Student: The target is acetyltransferase Pat from Mariniblastus fucicola.

Target sequence: MGFGETELVTTRPEVTMDVKDYFVESTLRDGSPVILRAIRPTDKQALQTALQNLGSDSRYSRFFYPKRKLTDRELKFYTELDFERHVAIGVGLIEDDESLPIGIARYIVDDADPTRAEVAFTVADEFQSLGVGSLLLKHLSLLAVKSGVGKFAATTFAENEKMIRVFARSNRPMSCETADGMITVTIDLLTN

Starting antibody Fv: VH: EVQLQESGPSLVKPSQTLSLTCSVTGDRITSGSLNWIRKFPGNKLEYMGYIDYDGTTNYNPSLESRISITRDTSKNQYYLQLNSVTTEDTATYFCARINKFIYREYWGQGTTLTVSS VL: QAVVTQESALTTSPGETVTLTCRSSTGAVTISNDANWVQEKPDHLFTGLIGGTSIRNPGVPARFSGSLIGDKAALTITGAQTEDEAIYFCALWYNGLLVFGGGTKLTVL

Predicted starting complex, target first:
């Protein structure tokens, strides 16, 4: 079993890739090419810029990111991840060997239940109808299952149809719980 | 296919301002990122800085008081200015597109600039 | 101020495997440094090879691979070819800026 010190996994199938090295090519609903990859500490500048310029639909990012410039401490929190309890992936549209940031998703494992993680998405307004949220959920789910997480939960205002729709389109077992004007939607990641 | 081409003077006198242009062709994104790198006699490379897709710049601290990187998105051109040059600024100057998200990197052919009286 | 150190020169033969290394003065090279490798051939022809430690640029032959080995970034050429004779620069990202190594002259005899 001497596999832990070998080369990084760029030539291996996605299923064997370490979380921190996650890097995959995919497509949006309209066929546009994208890259999804794990967020790294080197992404602080890009994250700051993307969050300031991503759309203002607060229902997507209600509790995830302030709409102000992030402090250095916040940038560290959002980019210096342990790749187990806190994982984030970004998606970039590829054009002419450049990329445009179009979405970010992350999960944070619950303190009391290591099989359950809170999840949040931020998707650029102009790309919301192209399946970016669903694509992010799919890939984040693969990473979460690899790390032992069996459920994703999102807590949002009950009127936040976009977040609820992303979970509903997953076709995974789903439950909803309403309290104090908030809805918590939970999906099961382990059913096949 | 994306192509990068540097242009500008080949000779500049000390104390003057160096001005170079990077022209980008073959792309559809006219607000892409761009980096400037120079290679000194003796084969040492120095990263000078970049301008990002939203116009945000970041400069090598050693140059920060003298450097300016700007762009004109309508022409798909990027500009380097370096003020108060000395003979130590003699180098071959490259523009490069280095995308840190998709890890793709392309360089121009470079333009050699001599600072001499 | 970080210093990036590479072997000054290496010699190999066609068909051999050769590994170039890249060391940081600030400590172990990690995924956070997004190690970057470029090839220079005569007349200032620079070709990006590897970014993000291990991700090949489009069109780069599969014989080139990037990795972390111990505390260093590494570029491995498996089955070197005569056209691989070149200068290879490593660069490491620090706080949004690249720092280049001094370059390794690879001779293929």
């Amino acid at each position: 079993m001497g596999f832990g010190e070998t080369e990084l996994v760029t030539t291996r199938p996605e299923v064997t890739m370490d979380v921190k090295d996650y890097f995959v090519e995919s497509t949006l609903r309209d066929g546009s090419p994208v890259i999804l990859r794990a967020i790294r500490p080197t992404d602080k500048q890009a994250l700051q810029t993307a969050l300031q310029n991503l759309g203002s639909d607060s229902r997507y990012s209600r509790f995830f990111y302030p709409k102000r410039k992030l402090t250095d401490r916040e940038l560290k929190f959002y980019t210096e991840l342990d790749f187990e309890r806190h994982v984030a992936i970004g998606v970039g549209l590829i054009e002419d060997d450049e990329s445009l940031p179009i979405g970010i998703a992350r999960y944070i494992v619950d303190d009391a239940d290591p099989t359950r993680a809170e999840v949040a998405f931020t998707v650029a307004d102009e790309f919301q109808s192209l399946g970016v949220g669903s694509l992010l959920l799919k890939h984040l789910s693969l990473l979460a299952v690899k790390s032992g997480v069996g459920k994703f939960a999102a807590t949002t205002f009950a009127e936040n149809e976009k977040m609820i729709r992303v979970f509903a389109r997953s076709n995974r077992p789903m439950s909803c719980e309403t309290a104090d004007g908030m809805i918590t939607v939970t999906i099961d990641l382990l059913t096949n | 296919e994306v192509q990068l081409q540097e242009s500008g003077p080949s000779l500049v006198k000390p104390s003057q301002t160096l001005s170079l242009t990077c022209s980008v062709t073959g792309d559809r994104i006219t607000s892409g990122s761009l980096n400037w790198i120079r290679k000194f006699p003796g084969n040492k490379l120095e990263y000078m800085g970049y301008i990002d897709y939203d116009g945000t710049t970041n400069y090598n601290p050693s140059l920060e008081s003298r450097i300016s990187i700007t762009r004109d998105t309508s022409k798909n051109q990027y500009y380097l200015q370096l003020n108060s040059v000395t003979t130590e600024d003699t180098a071959t100057y490259f523009c490069a597109r280095i995308n840190k998200f998709i890890y793709r990197e392309y360089w121009g052919q470079g333009t050699t600039l001599t600072v001499s009286s | 101020q970080a210093v990036v150190t590479q072997e000054s020169a290496l010699t190999t033969s066609p068909g051999e495997t050769v590994t170039l290394t890249c060391r940081s003065s600030t400590g172990a090279v990690t995924i956070s440094n997004d190690a970057n490798w470029v090839q220079e051939k005569p007349d200032h022809l620079f070709t990006g090879l590897i970014g993000g430690t291990s991700i090949r640029n489009p069109g780069v032959p599969a014989r080139f691979s990037g990795s972390l080995i111990g505390d260093k970034a590494a570029l491995t050429i498996t089955g070197a070819q005569t056209e691989d004779e070149a200068i290879y620069f490593c660069a490491l990202w620090y706080n949004g800026l690249l720092v280049f190594g001094g370059g390794t002259k690879l001779t293929v005899l």

Tutor: Every structure and binding outcome here is computed, not measured.

Student: Numbering each chain sequentially, what do heavy D27I, heavy F101W and light S54R do together?

Tutor: Heavy Asp27 touches target Asp96, while heavy Phe101, in CDR-H3, lies against target Ile35, Arg37, Gly90, Val91 and Gly92. Light Ser54 has no steady contact. The variant is predicted to be very harmful and is dropped. No reliable pose emerges. Tryptophan may crowd the phenylalanine site, but any of the mutations could be responsible.

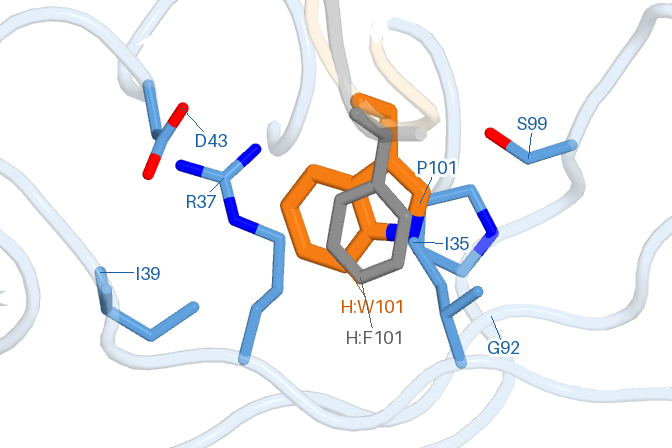
Heavy F101W near target Ile35, Arg37 and Gly92, with the old side chain gray, the new one orange and target residues blue. Only one of the repeated predictions is pictured each time, with dashes for its possible hydrogen bonds; the text goes by what most predictions agree on, which may be fewer bonds.

Student: What about heavy D27S alone?

Tutor: This replaces the CDR-H1 aspartate beside target Asp96. It is predicted to be helpful and becomes the best design so far. Serine still touches Asp96, probably with less repulsion now that a negative charge is gone. Light Ser54 gains a hydrogen bond to target Asp21, although heavy Arg28 and Ser33 lose hydrogen bonds to target Asp96 and Glu98.

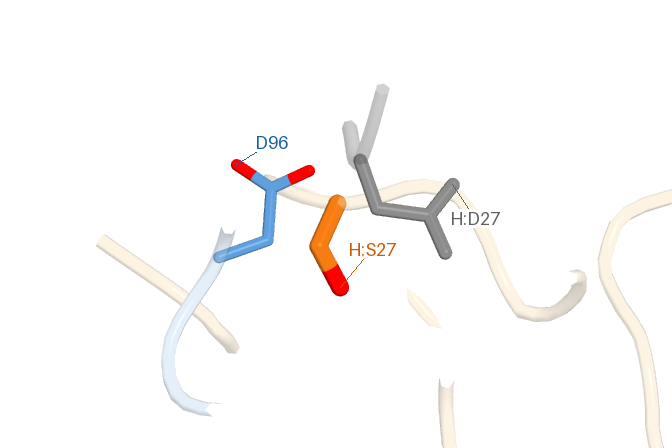
Heavy D27S beside target Asp96.

Student: How do heavy S27D, heavy N99H and light I31E fare on that design?

Tutor: Heavy Ser27 touches target Asp96, heavy Asn99 hydrogen-bonds to target Glu98, and light Ile31 rests on target Lys20 and Phe83. The combination is predicted to be strongly harmful, so it is discarded. The model cannot place it confidently. Restoring the acid and putting a charge against Phe83 are plausible costs, though neither is separable from the histidine's effect.

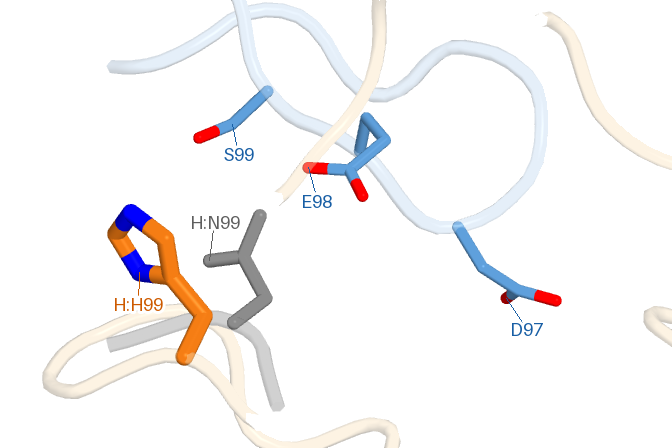
Heavy N99H near target Asp97, Glu98 and Ser99, with the variant laid onto the earlier pose.

Student: And heavy Y106R with light I31A and S32A?

Tutor: Heavy Tyr106 leans on target Asp97. In CDR-L1, Ile31 meets target Lys20 and Phe83, and Ser32 meets target Pro41. This variant is predicted to be very harmful and is set aside. The pose moves, and heavy Arg106 pairs with target Asp96, but neither alanine holds a contact. The heavy Arg104 salt bridge to target Asp97 and the light Ser54 bond also disappear. The new charge pair apparently cannot offset those losses.

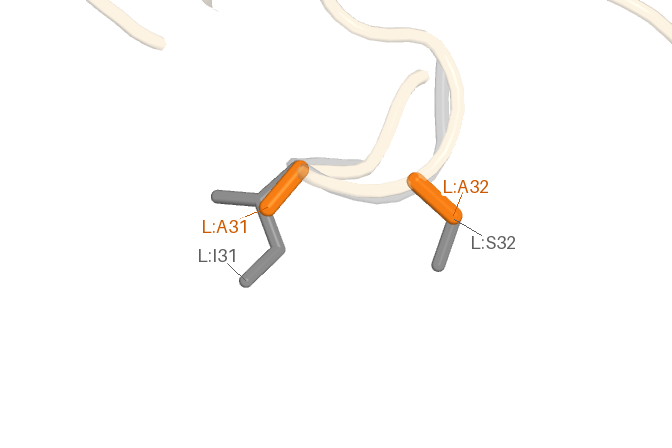
Light I31A and S32A, with the old binder laid onto the new pose.

Student: What happens with heavy Y103W, heavy E105M and light I55R?

Tutor: Heavy Tyr103 contacts target Phe23 and Arg37 and hydrogen-bonds to target Arg40. Heavy Glu105 has no steady partner, and light Ile55 touches Phe23. Together the mutations are predicted to be helpful, and all three carry forward. Heavy Trp103 lies against Phe23, Arg37 and Arg40, light Arg55 keeps the Phe23 contact, and heavy Met105 makes no lasting contact. Heavy Asn99 switches from target Glu98 to the backbone of Asp97. A broader ring may suit the arginines, and a more positive binder may suit the nearby acids, but no single mutation can take the credit.

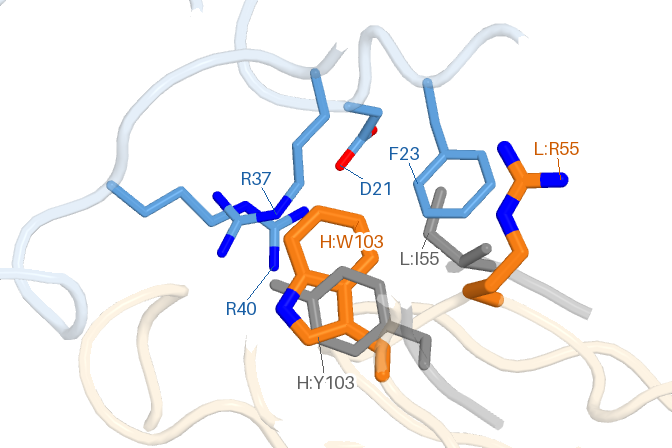
Heavy Y103W and light I55R near target Asp21, Phe23, Arg37 and Arg40.

Student: What does heavy K100Y do?

Tutor: Heavy Lys100 hydrogen-bonds to target Arg37 through its backbone. The swap is predicted to be severely harmful, so lysine stays. Tyrosine keeps that bond, and the contacts do not explain the loss. Perhaps lysine's charge or its influence on loop shape matters.

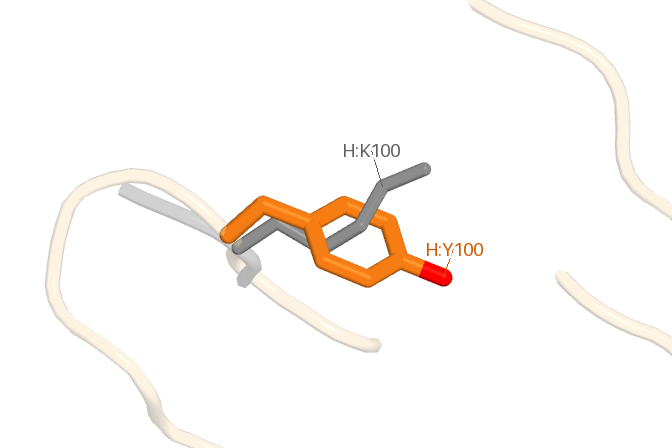
Heavy K100Y, with no target residue close enough to be drawn.

Student: And light I31L?

Tutor: Light Ile31 now sits against target Lys20, Arg40 and Phe83. Leucine is predicted to be helpful, giving a new best design so far. It keeps those neighbours and also reaches target Pro41, while the light Ser54 bond to target Asp21 reappears. Branching farther from the backbone probably lets a nonpolar side chain fit this patch better.

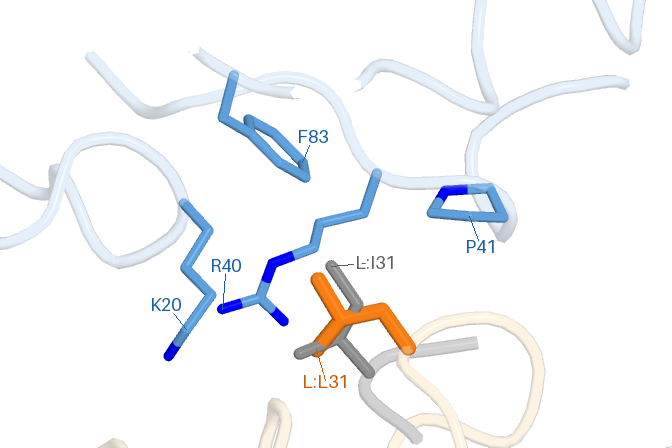
Light I31L among target Lys20, Arg40, Pro41 and Phe83.

Student: How about heavy F101L and I102Y with light S32E?

Tutor: Heavy Phe101 covers its strand site, now including target Ser99, and heavy Ile102 touches target Ile35 and Asp97. Light Ser32 only grazes target Pro41, Thr42 and Glu80. The set is predicted to be very harmful and is not kept. Heavy Leu101 loses side-chain contact with target Arg37, Gly90 and Val91, heavy Tyr102 trades Asp97 for target Ile94, and light Glu32 comes close to Glu80. Poorer filling and charge repulsion could both contribute.

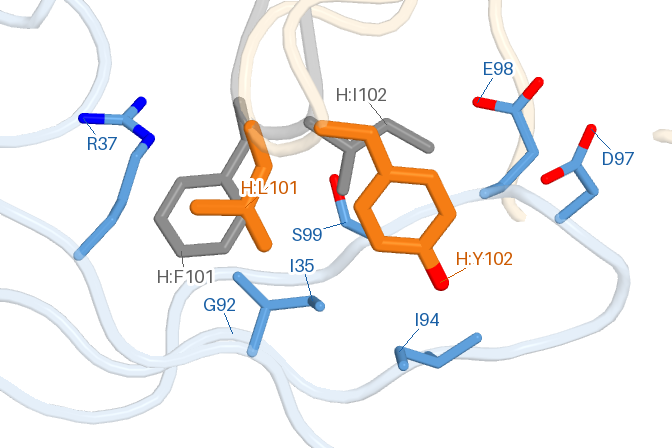
Heavy F101L and I102Y near target Ile35, Arg37, Gly92, Ile94 and Asp97.

Student: What is the effect of light R56L?

Tutor: Light Arg56, in CDR-L2, has no steady contact with the target. The mutation is predicted to be harmless, with no clear gain, so arginine remains. Leucine finds no partner either, suggesting that this position contributes little.

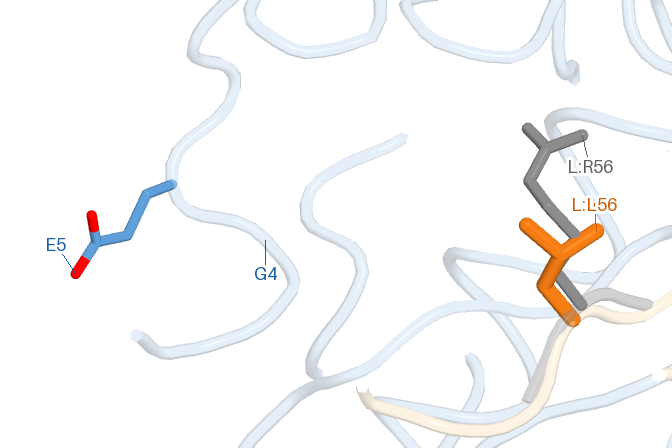
Light R56L near target Gly4 and Glu5.

Student: What about light S32D?

Tutor: Light Ser32 brushes target Pro41, Thr42 and Glu80. Aspartate is predicted to be harmful and is left out. It rests against Pro41, and heavy Tyr53 gains contacts with target Thr49 and Asn53, so the contact changes do not account for the result. An acid may be unwelcome near Glu80, which would also fit the glutamate variant.

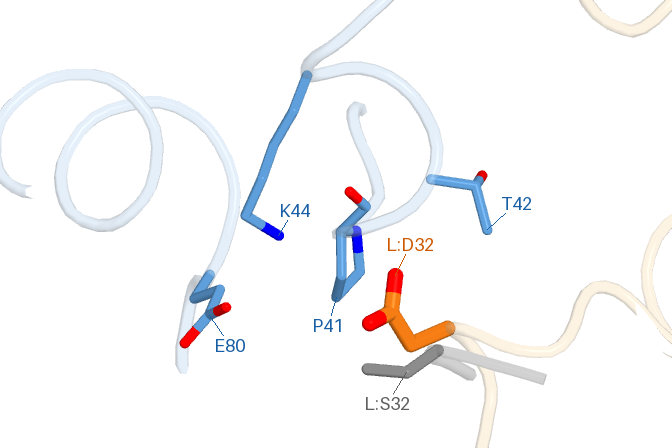
Light S32D near target Pro41, Thr42, Lys44 and Glu80.

Student: And heavy F101Y?

Tutor: Heavy Phe101 packs against target Ile35, Arg37, Gly90 through Gly92, and Ser99. Adding a hydroxyl is predicted to be harmful, so phenylalanine stays. Tyrosine hydrogen-bonds to the backbone of Ile35, Gly90 and Gly92, but loses packing with Ile35, Gly90 and Val91. Heavy Lys100 also loses its backbone bond to Arg37. The new bonds probably do not repay the cost of burying a polar group and disturbing the fit.

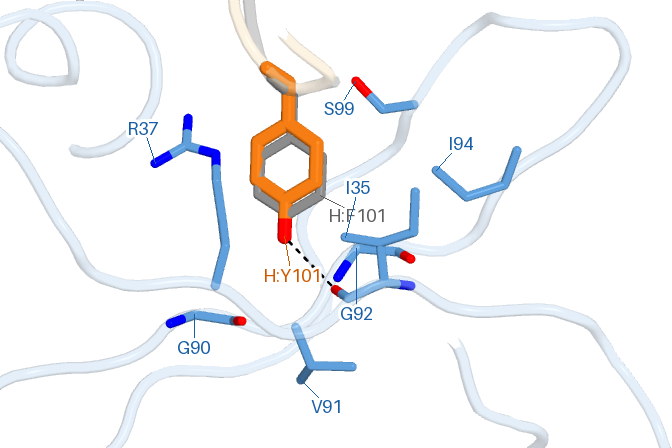
Heavy F101Y among target Ile35, Arg37, Gly90, Val91 and Gly92.

Student: How does heavy F101D compare?

Tutor: It replaces the same ring, which lies against target Ile35 and Arg37. This mutation is predicted to be extremely harmful and is rejected. No dependable pose remains. Even with Arg37 close by, a short charged side chain seems a poor substitute for a broad nonpolar face.

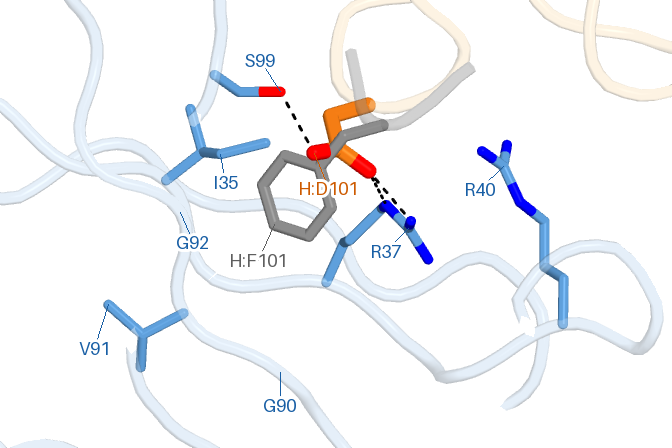
Heavy F101D near target Ile35, Arg37, Arg40 and Val91.

Student: What comes of light S32R, G52P and S54M?

Tutor: Light Ser32 skims target Pro41, Thr42 and Glu80, the backbone of light Gly52 hydrogen-bonds to target Arg40, and light Ser54 bonds to target Asp21. The variant is predicted to be strongly harmful and goes no further. Its placement is uncertain. Proline could distort CDR-L2, methionine lacks serine's hydroxyl, and arginine adds bulk, but their effects cannot be told apart.

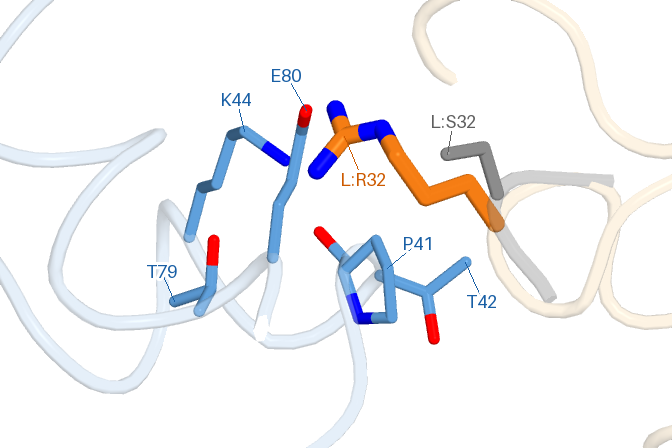
Light S32R near target Pro41, Thr42 and Glu80, with the variant laid onto the earlier pose.

Student: And light L31G, S32L and S54D?

Tutor: Light Leu31 covers target Lys20, Arg40, Pro41 and Phe83, light Ser32 sits loosely by Pro41, and light Ser54 bonds to target Asp21. These changes are predicted to be very harmful and are dropped. There is no trustworthy pose. Glycine removes a packing side chain and aspartate would bring a like charge toward Asp21, though neither is tested alone.

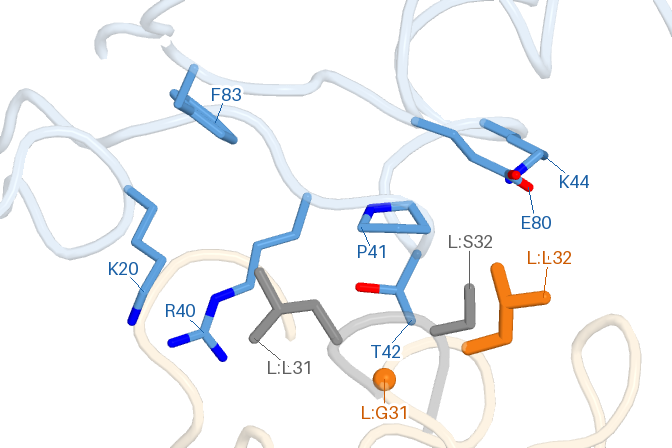
Light L31G and S32L near target Lys20, Arg40, Pro41, Glu80 and Phe83.

Student: Which design comes out best overall?

Tutor: The one carrying heavy D27S, Y103W and E105M with light I31L and I55R. It is predicted to bind far better than the start, with a confidently modelled interface.

Its sequence is: VH: EVQLQESGPSLVKPSQTLSLTCSVTGSRITSGSLNWIRKFPGNKLEYMGYIDYDGTTNYNPSLESRISITRDTSKNQYYLQLNSVTTEDTATYFCARINKFIWRMYWGQGTTLTVSS VL: QAVVTQESALTTSPGETVTLTCRSSTGAVTLSNDANWVQEKPDHLFTGLIGGTSRRNPGVPARFSGSLIGDKAALTITGAQTEDEAIYFCALWYNGLLVFGGGTKLTVL

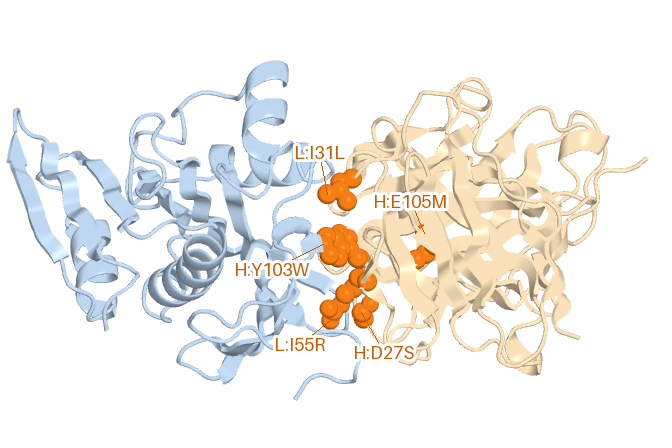
The final complex, with the target pale blue, the binder pale orange and side chains that differ from the start as orange spheres.

Student: What does this target want from a binder?

Tutor: The predictions favor a CDR-H3 with phenylalanine at heavy 101 against the target's strands, flanked by Lys100 and Ile102, and a large aromatic at heavy 103 against target Phe23, Arg37 and Arg40. Heavy Arg97 and Arg104 supply positive partners for target Glu98 and Asp97. On the light chain, they favor leucine at 31 against target Pro41 and Phe83, and retain Asp34 and Gly52 for target Arg40 and Ser54 for target Asp21. They disfavor acids at heavy 27 and light 32, tyrosine at heavy 100, and polar or charged replacements for heavy Phe101, even one that adds hydrogen bonds.